Editing a nanobody against a putative pre-16S rRNA nuclease

The target was a putative pre-16S rRNA nuclease from Bacteroidota: MGRIMAIDYGLKRVGLSVTDPLQIIASPLTTVAANDTLTFLQTYVKKENVEAFVVGYPTDIKDKNTPIIVAISQFIELLQRNFPDQQIFQHDERYTSKLAAASLVEGGFKKKDRRNKENLDKLSATIILQSFLSSYKRHYI

The starting nanobody, numbered sequentially rather than by an antibody scheme, was: EVQLVESGGGLVQAGESLRLSCAASGSISSDSGWGWYRQPPGKQREGVAAILSPDLPRYAESVKGRFAISKANAKNTVYLQMNSLRPEDTAVYYCKVGVLFGSYWGQGTQVTVSS

The predicted pose of the binder on its target:
């Protein structure tokens, strides 16, 4: 059983979060530039056992030509071509912005930390991962 | 800002039981996952058990059937009941909780199982 990685894919930056090997504890990993994401993932899966990728997908956006939807779709195709041994899930991210804002206040982040785009990206990825884990029931390890 | 404190470790004979506790200094969301990890002498840290909710415990194969993880949300505490202990279970045991801003580790508690 390997880690699950959640990906908050953006046009400029990509937030990453991973589980532990038991797939229960979600933690922020890092934020990378969009152009560096494939290289980072290729390196990461050589060092760590990854079972699946979970890509956040804004299901409330109906226009498929919206730039972020096109970018996410192209990224999913890139993952499929380059990571044949990993499962790839899409997960609804409609609620991640509200949860991210609430989590920053609950976690005691200062105002300057809440405006740090890298922290927000990692937080969004972690929210996607926790939401996925809550909807993806497992009976045992 | 959360601190985790493990307790309940010690020296026991093979076949005996121990119960580890891990208490958080602050409130932890009920949606947070908790886990127990261990570092055997001369080895890397490995996962032992994790729990997201009472219905979703998970165990490493080596401890399945002998260890039980439980979570007391009202006390911000996770427990590890370790039954039928073996010398191979000798390790420093660490508690971990996952939060949206990262994760927190305890300082560890020693468990030694003699034959």
């Amino acid at each position: 059983m390997g880690r699950i990685m959640a990906i908050d894919y953006g046009l400029k930056r990509v937030g990453l979060s991973v589980t532990d090997p038991l797939q229960i504890i979600a933690s922020p990993l890092t934020t990378v530039a969009a152009n560096d994401t494939l290289t980072f993932l290729q390196t990461y899966v050589k060092k760590e056992n990854v079972e699946a990728f979970v890509v956040g997908y804004p299901t409330d956006i109906k226009d498929k030509n919206t730039p972020i939807i096109v970018a996410i779709s192209q990224f999913i195709e890139l993952l499929q071509r380059n990571f044949p041994d990993q499962q790839i899930f899409q997960h609804d991210e409609r609620y991640t912005s509200k949860l991210a804002a609430a989590s920053l206040v609950e976690g005691g982040f200062k105002k300057k930390d809440r405006r740090n785009k890298e922290n927000l990206d990692k937080l969004s990825a972690t929210i996607i991962l926790q939401s996925f884990l809550s909807s993806y029931k497992r009976h045992y390890i | 800002e959360v601190q985790l404190v493990e307790s309940g470790g010690g020296l026991v004979q093979a076949g005996e039981s121990l119960r580890l506790s891990c208490a958080a200094s602050g409130s932890i969301s009920s949606d947070s996952g908790w886990g127990w990890y261990r570092q055997p002498p001369g080895k890397q840290r490995e996962g032992v058990a994790a729990i997201l909710s009472p219905d979703l415990p998970r165990y490493a194969e080596s401890v399945k059937g002998r260890f039980a993880i439980s979570k007391a949300n009202a006390k911000n505490t996770v427990y590890l009941q370790m039954n039928s202990l073996r010398p191979e279970d000798t390790a420093v045991y660490y508690c971990k909780v996952g939060v949206l801003f990262g994760s927190y580790w305890g300082q560890g508690t020693q468990v030694t199982v003699s034959s």

The site spanned the target's loop and strand from Asp20 to Pro28, nearby Met1, and helical surfaces around Leu104 and from Leu123 to Ser134. All structures and changes in binding were computed, not measured. Each variant was compared with the baseline, the best design up to that point.

1. F101K/G102F changed CDR3, where Phe101 lay against the target's Ser103, Gly107 and Phe109, and Gly102 grazed its Ser27 and Pro28. The variant was a poorer predicted binder and had no reliable pose. Charge at a greasy contact, or a ring replacing glycine, may have interfered.

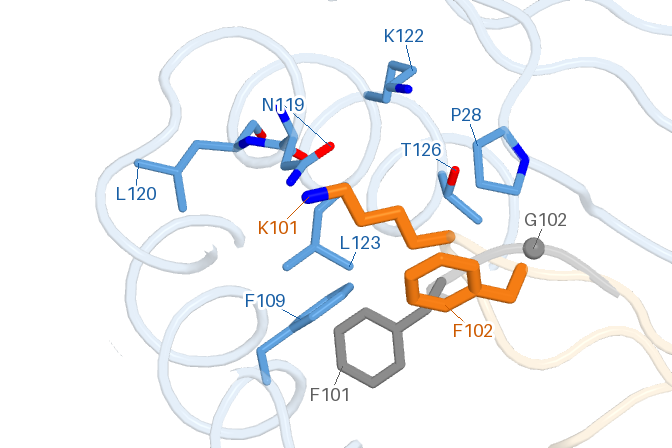
F101K/G102F overlaid on the baseline pose near target Pro28, Phe109 and Leu123, with old side chains gray, new ones orange and target residues blue. Throughout, dashed lines are the polar contacts of just the one model drawn; the description keeps to bonds found in a majority of the models.

2. G33F/R58Q/Y59F touched CDR1 and CDR2. Arg58 rested on target Met1, Leu22 and Ile24 and hydrogen-bonded to Leu22's backbone, though near the like-charged Arg138. Gly33 brushed target Ile24 and Ile25, and Tyr59 brushed Leu22. The calculation disfavored the variant. With no dependable placement, the cause remained open.

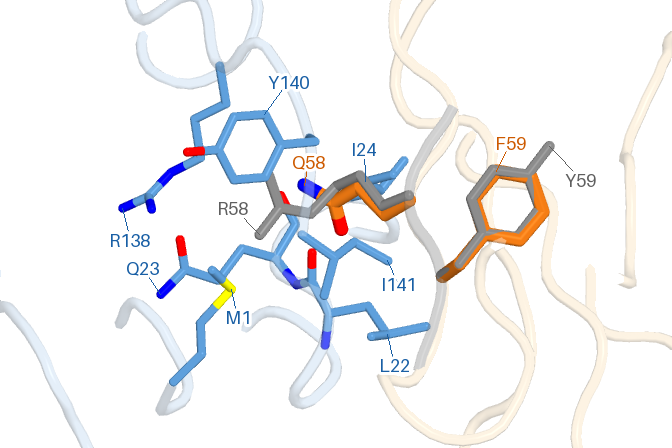
R58Q/Y59F overlaid on the baseline pose near target Met1, Leu22 and Arg138.

3. R58L/F101M replaced the arginine on the target's loop and the ring beside its Phe109. This was a poorer predicted binder, again without a settled pose. Both replacements were hydrophobic, so greasiness alone apparently was not enough.

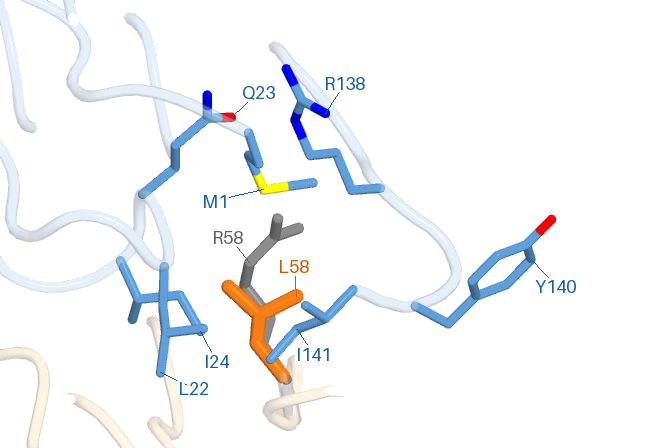
R58L overlaid on the baseline pose near target Leu22 and Ile24.

4. W34M/L100V altered Trp34, which skimmed target Ile25, and Leu100, which sat on target Leu123, Thr126, Ile127 and Gln130. The calculation strongly favored the pair, which became the baseline. Val100 exchanged Gln130 for the target's Ser103, while Met34 stayed peripheral. Binder Ala50 gained Ile25, and binder Ser27 hydrogen-bonded to the target's Glu106 backbone, although Arg58 lost Met1. Smaller side chains may have let the nanobody seat better, but neither edit was isolated.

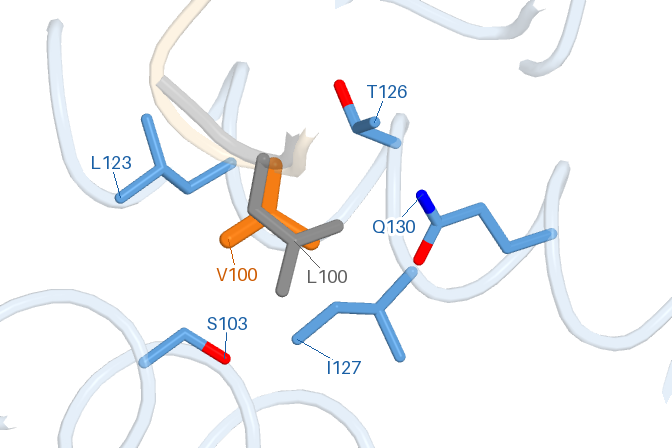
L100V among target Ser103, Leu123, Thr126, Ile127 and Gln130.

5. G35D/L56F edited Gly35, just touching target Ile25, and Leu56, nestled against target Ile24. The result was a much poorer predicted binder with no trustworthy pose. A carboxylate beside a hydrophobic strand was one plausible cost, and the larger ring another.

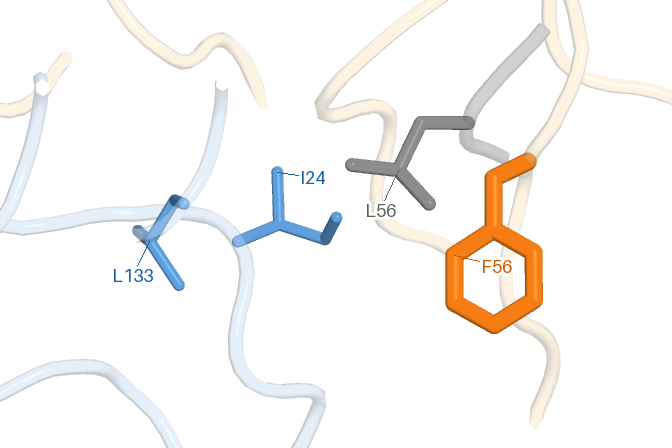
L56F overlaid on the baseline pose near target Ile24 and Leu133.

6. G35M/L56V/G98F revisited those two positions and added CDR3's Gly98, which lightly met target Ile25, Ala26 and Gln130. It was heavily disfavored by the calculation and could not be placed reliably. Both glycines faced the target's strand, perhaps with little room to grow.

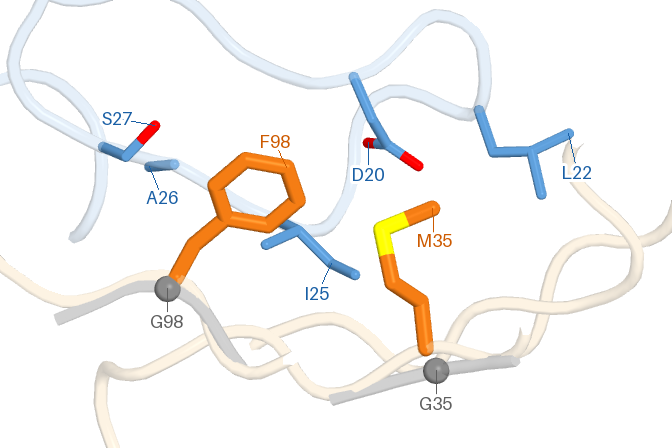
G35M/G98F overlaid on the baseline pose near target Ile25, Ala26 and Ser27.

7. G35N/F101I changed the glycine near target Ile25 and the ring on target Gly107 and Phe109. A far poorer predicted binder resulted, its pose uncertain. Charged, hydrophobic and polar replacements for Gly35 had now all accompanied large losses, suggesting a need for glycine, though none was tested alone.

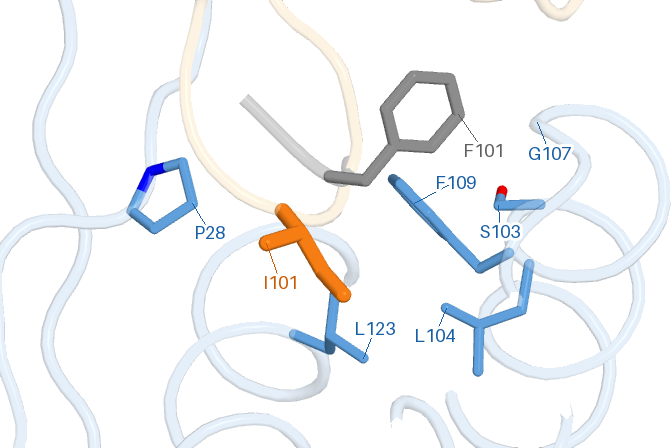
F101I near target Leu104, Gly107 and Phe109.

8. P57A/S103L replaced CDR2's Pro57, which had no consistent target contact, and the binder's Ser103, which only brushed target Ser27. This better predicted binder was carried forward. Leu103 packed against that serine, plausibly because it reached farther. Ala57 still made no lasting contact, but neighboring Arg58 picked up target Met1 and Leu22 and a hydrogen bond to Gln23, so a freer backbone may also have helped.

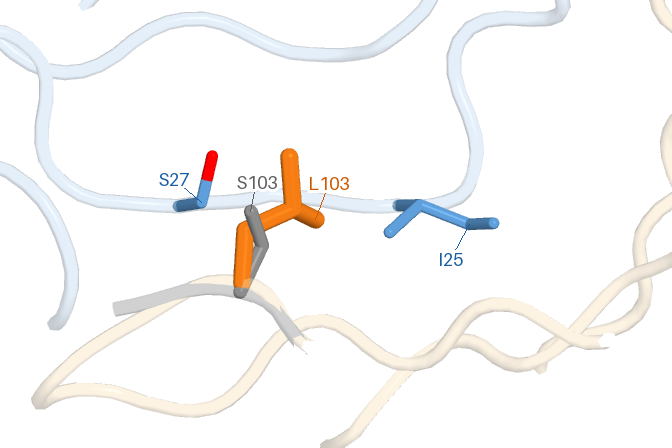
S103L beside target Ile25 and Ser27.

9. L52I/L56I changed two CDR2 leucines that both lay on target Ile24, with Leu52 also reaching Leu133. The calculation favored the variant, and both edits were kept. Ile52 preserved its contacts, Ile56 moved to target Ser134, and framework Tyr37 gained packing on target Asp20. Branching nearer the backbone may have improved the fit without sacrificing hydrophobicity.

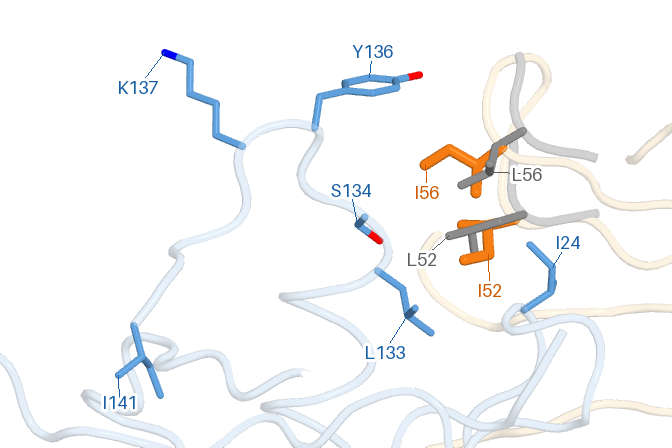
L52I/L56I near target Ile24, Leu133 and Ser134.

10. D31Y/D55K/V97L included CDR1's Asp31, which leaned on target Gln130 and hydrogen-bonded to Ser134. Asp55 had no regular partner, and Val97 grazed target Ile25. The variant was a much poorer predicted binder, lacking a credible pose. Losing aspartate's hydrogen bond was a possible cause, as were the charge reversal and added bulk.

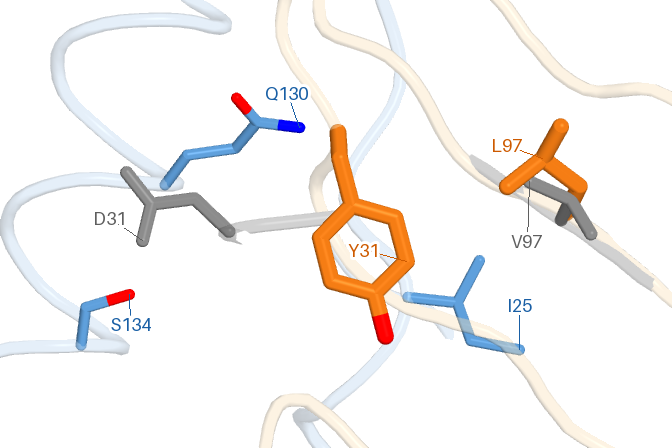
D31Y/V97L overlaid on the baseline pose near target Ile25, Gln130 and Ser134.

11. M34W/I52L restored two original residues, where Met34 skimmed target Ile25 and Ile52 covered Ile24 and Leu133. The calculation disfavored this reversal. Local contacts hardly changed, but binder Tyr37, Ala50 and Ile56 lost their packing on target Asp20, Ile25 and Ser134, respectively. One or both positions seemed to influence how other residues sat.

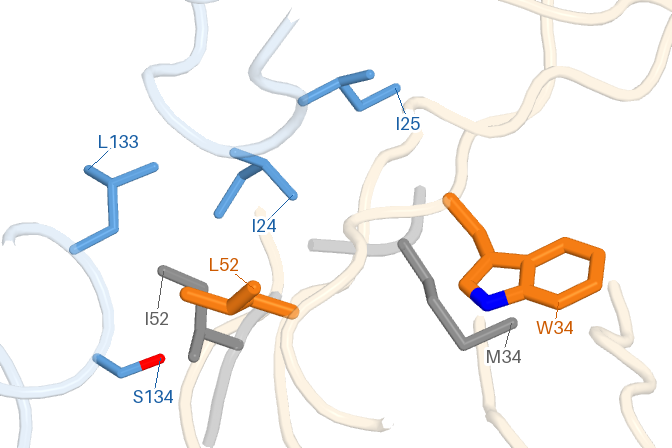
M34W/I52L near target Ile24, Ile25 and Leu133.

12. I56L/F101R replaced Ile56, on target Ser134, and Phe101, on target Gly107 and Phe109. Predicted binding was essentially unchanged, and the baseline stood. Leu56 returned to Ile24, while Arg101 retained only Gly107. Unless the edits offset each other, neither isoleucine nor an aromatic ring was essential here.

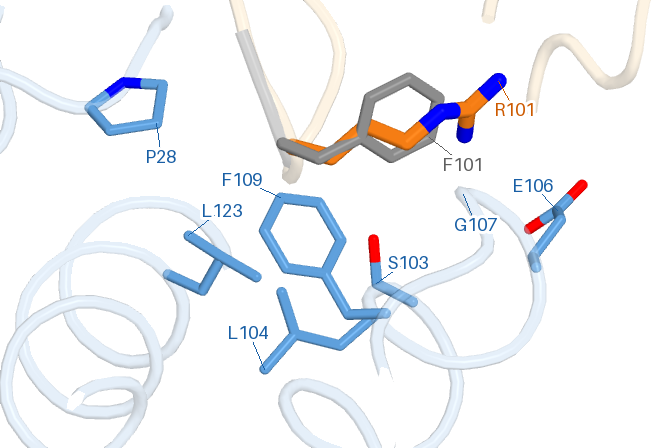
F101R near target Glu106, Gly107 and Phe109.

13. R58M/G98Y/L103F altered Arg58 on the target's loop, Gly98 near its Ile25 and Ala26, and Leu103 on its Ser27. The calculation strongly disfavored the combination and gave no firm pose. As before, a ring at position 98 may have crowded the strand, but the other edits could also have contributed.

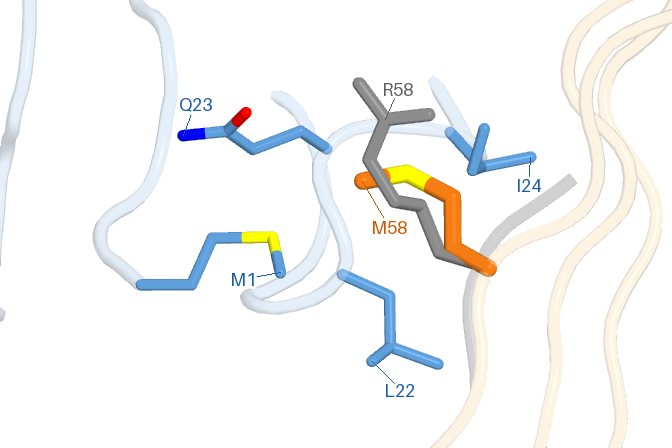
R58M overlaid on the baseline pose near target Met1, Leu22 and Ile24.

14. S32G/G102R changed two light contacts, CDR1's Ser32 with target Gln130 and Gly102 with target Ser27 and Pro28. This made a far poorer predicted binder, with no reliable placement. Moving glycine from one loop to another may have disturbed their shapes, which such faint contacts would not reveal.

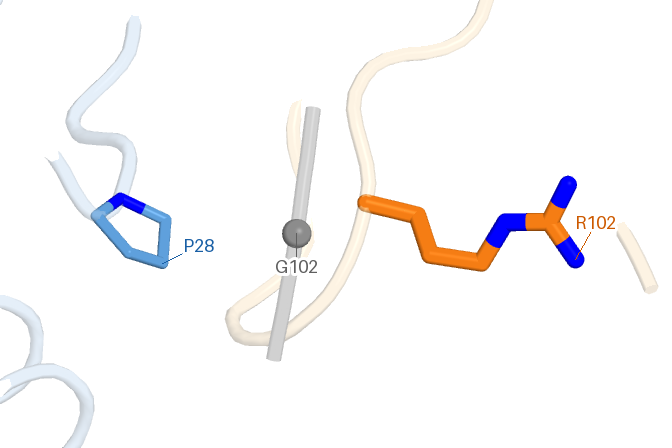
G102R beside target Pro28.

15. S32H/R58Y/G102V edited the same two positions along with Arg58, which covered target Met1, Leu22 and Ile24. It too was strongly disfavored by the calculation, and its pose was unresolved. Valine's restricted backbone might have suited position 102 badly, though the variant could not separate the causes.

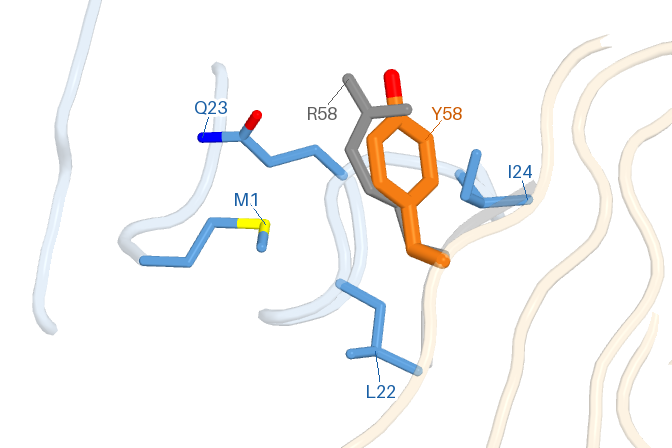
R58Y overlaid on the baseline pose near target Met1, Leu22 and Ile24.

16. R58S/F101L/L103Y replaced residues lying on the target's loop, its Gly107 and Phe109, and its Ser27, respectively. The outcome was a much poorer predicted binder. Ser58 touched Leu22 and Ile24 and hydrogen-bonded to Leu22's backbone, but missed Met1. Leu101 met target Ser103, Phe109 and Leu123, and Tyr103 stayed on Ser27. Binder Tyr37 gained Ile25 as Ala50 lost it, and binder Glu1 lost a backbone hydrogen bond to Gly107. These mixed changes did not clearly explain so large a drop.

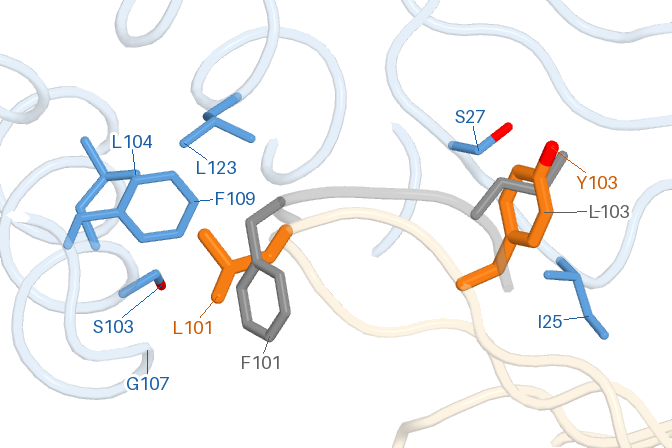
F101L/L103Y near target Ser27, Phe109 and Leu123.

17. S32D/A57T/V99T changed three glancing contacts: Ser32 with target Gln130, Ala57 with Ile24, and Val99 with Ala26 through Pro28, Thr126 and Gln130. The variant was a better predicted binder and became the baseline. Asp32 hydrogen-bonded to Gln130, a likely contributor since carboxylates readily accept bonds from amides, while both threonines remained marginal. Phe101 shifted onto target Leu123, Val100 left target Ser103, and both Phe101 and binder Glu1 let go of Gly107.

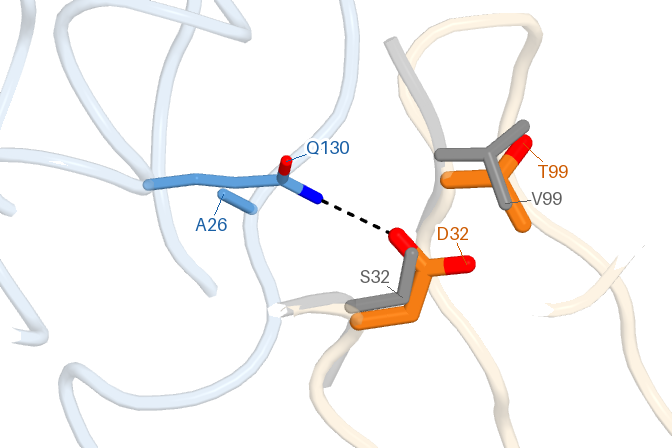
S32D/V99T near target Ala26 and Gln130.

18. G102R/L103Y replaced the glycine grazing target Ser27 and Pro28 and the leucine resting on Ser27. The calculation disfavored it. Both new residues kept those contacts, and Phe101 added the target's Ser103, so the contacts offered no explanation. Lost backbone freedom at position 102 remained a possibility.

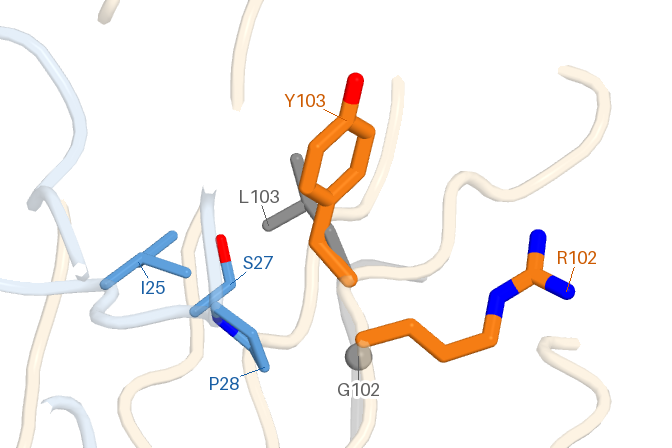
G102R/L103Y beside target Ile25, Ser27 and Pro28.

The best design overall was variant 17, a far better predicted binder than the start, with a confidently modelled interface: EVQLVESGGGLVQAGESLRLSCAASGSISSDDGMGWYRQPPGKQREGVAAIISPDITRYAESVKGRFAISKANAKNTVYLQMNSLRPEDTAVYYCKVGTVFGLYWGQGTQVTVSS

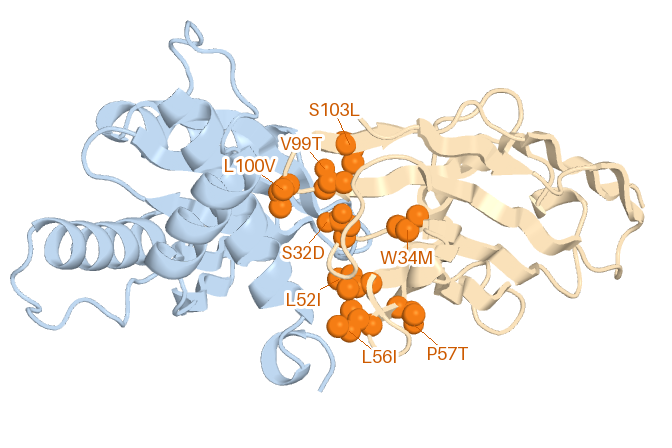
The final complex, with the target pale blue, the binder pale orange and side chains differing from the start as orange spheres.

The predictions favored hydrophobic cover for the target's Leu22, Ile24 and Ile25, supplied by the binder's Ala50 and Ile52 and the long side chains of Arg58 and Lys96. Along the target's helix, they favored compact Val100 on Leu123 and Thr126, with Phe101 on Leu123 and Ile56 on Ser134, although positions 56 and 101 showed some latitude. Binder Leu103 covered target Ser27, and Met34 belonged to the largest gain despite little direct contact. Polar partners completed the interface, with binder Asp32 hydrogen-bonding to target Gln130 and Tyr37 to Asp20.

The calculation disfavored every variant that replaced binder Arg58, put an aromatic ring at 103, or added a side chain at Gly33, Gly35, Gly98 or Gly102. Because edits always came in groups, these were patterns rather than proven individual effects. Overall, the predictions favored modest aliphatic packing, well-placed hydrogen bonds and keeping glycine where the nanobody passed close to the target's strand.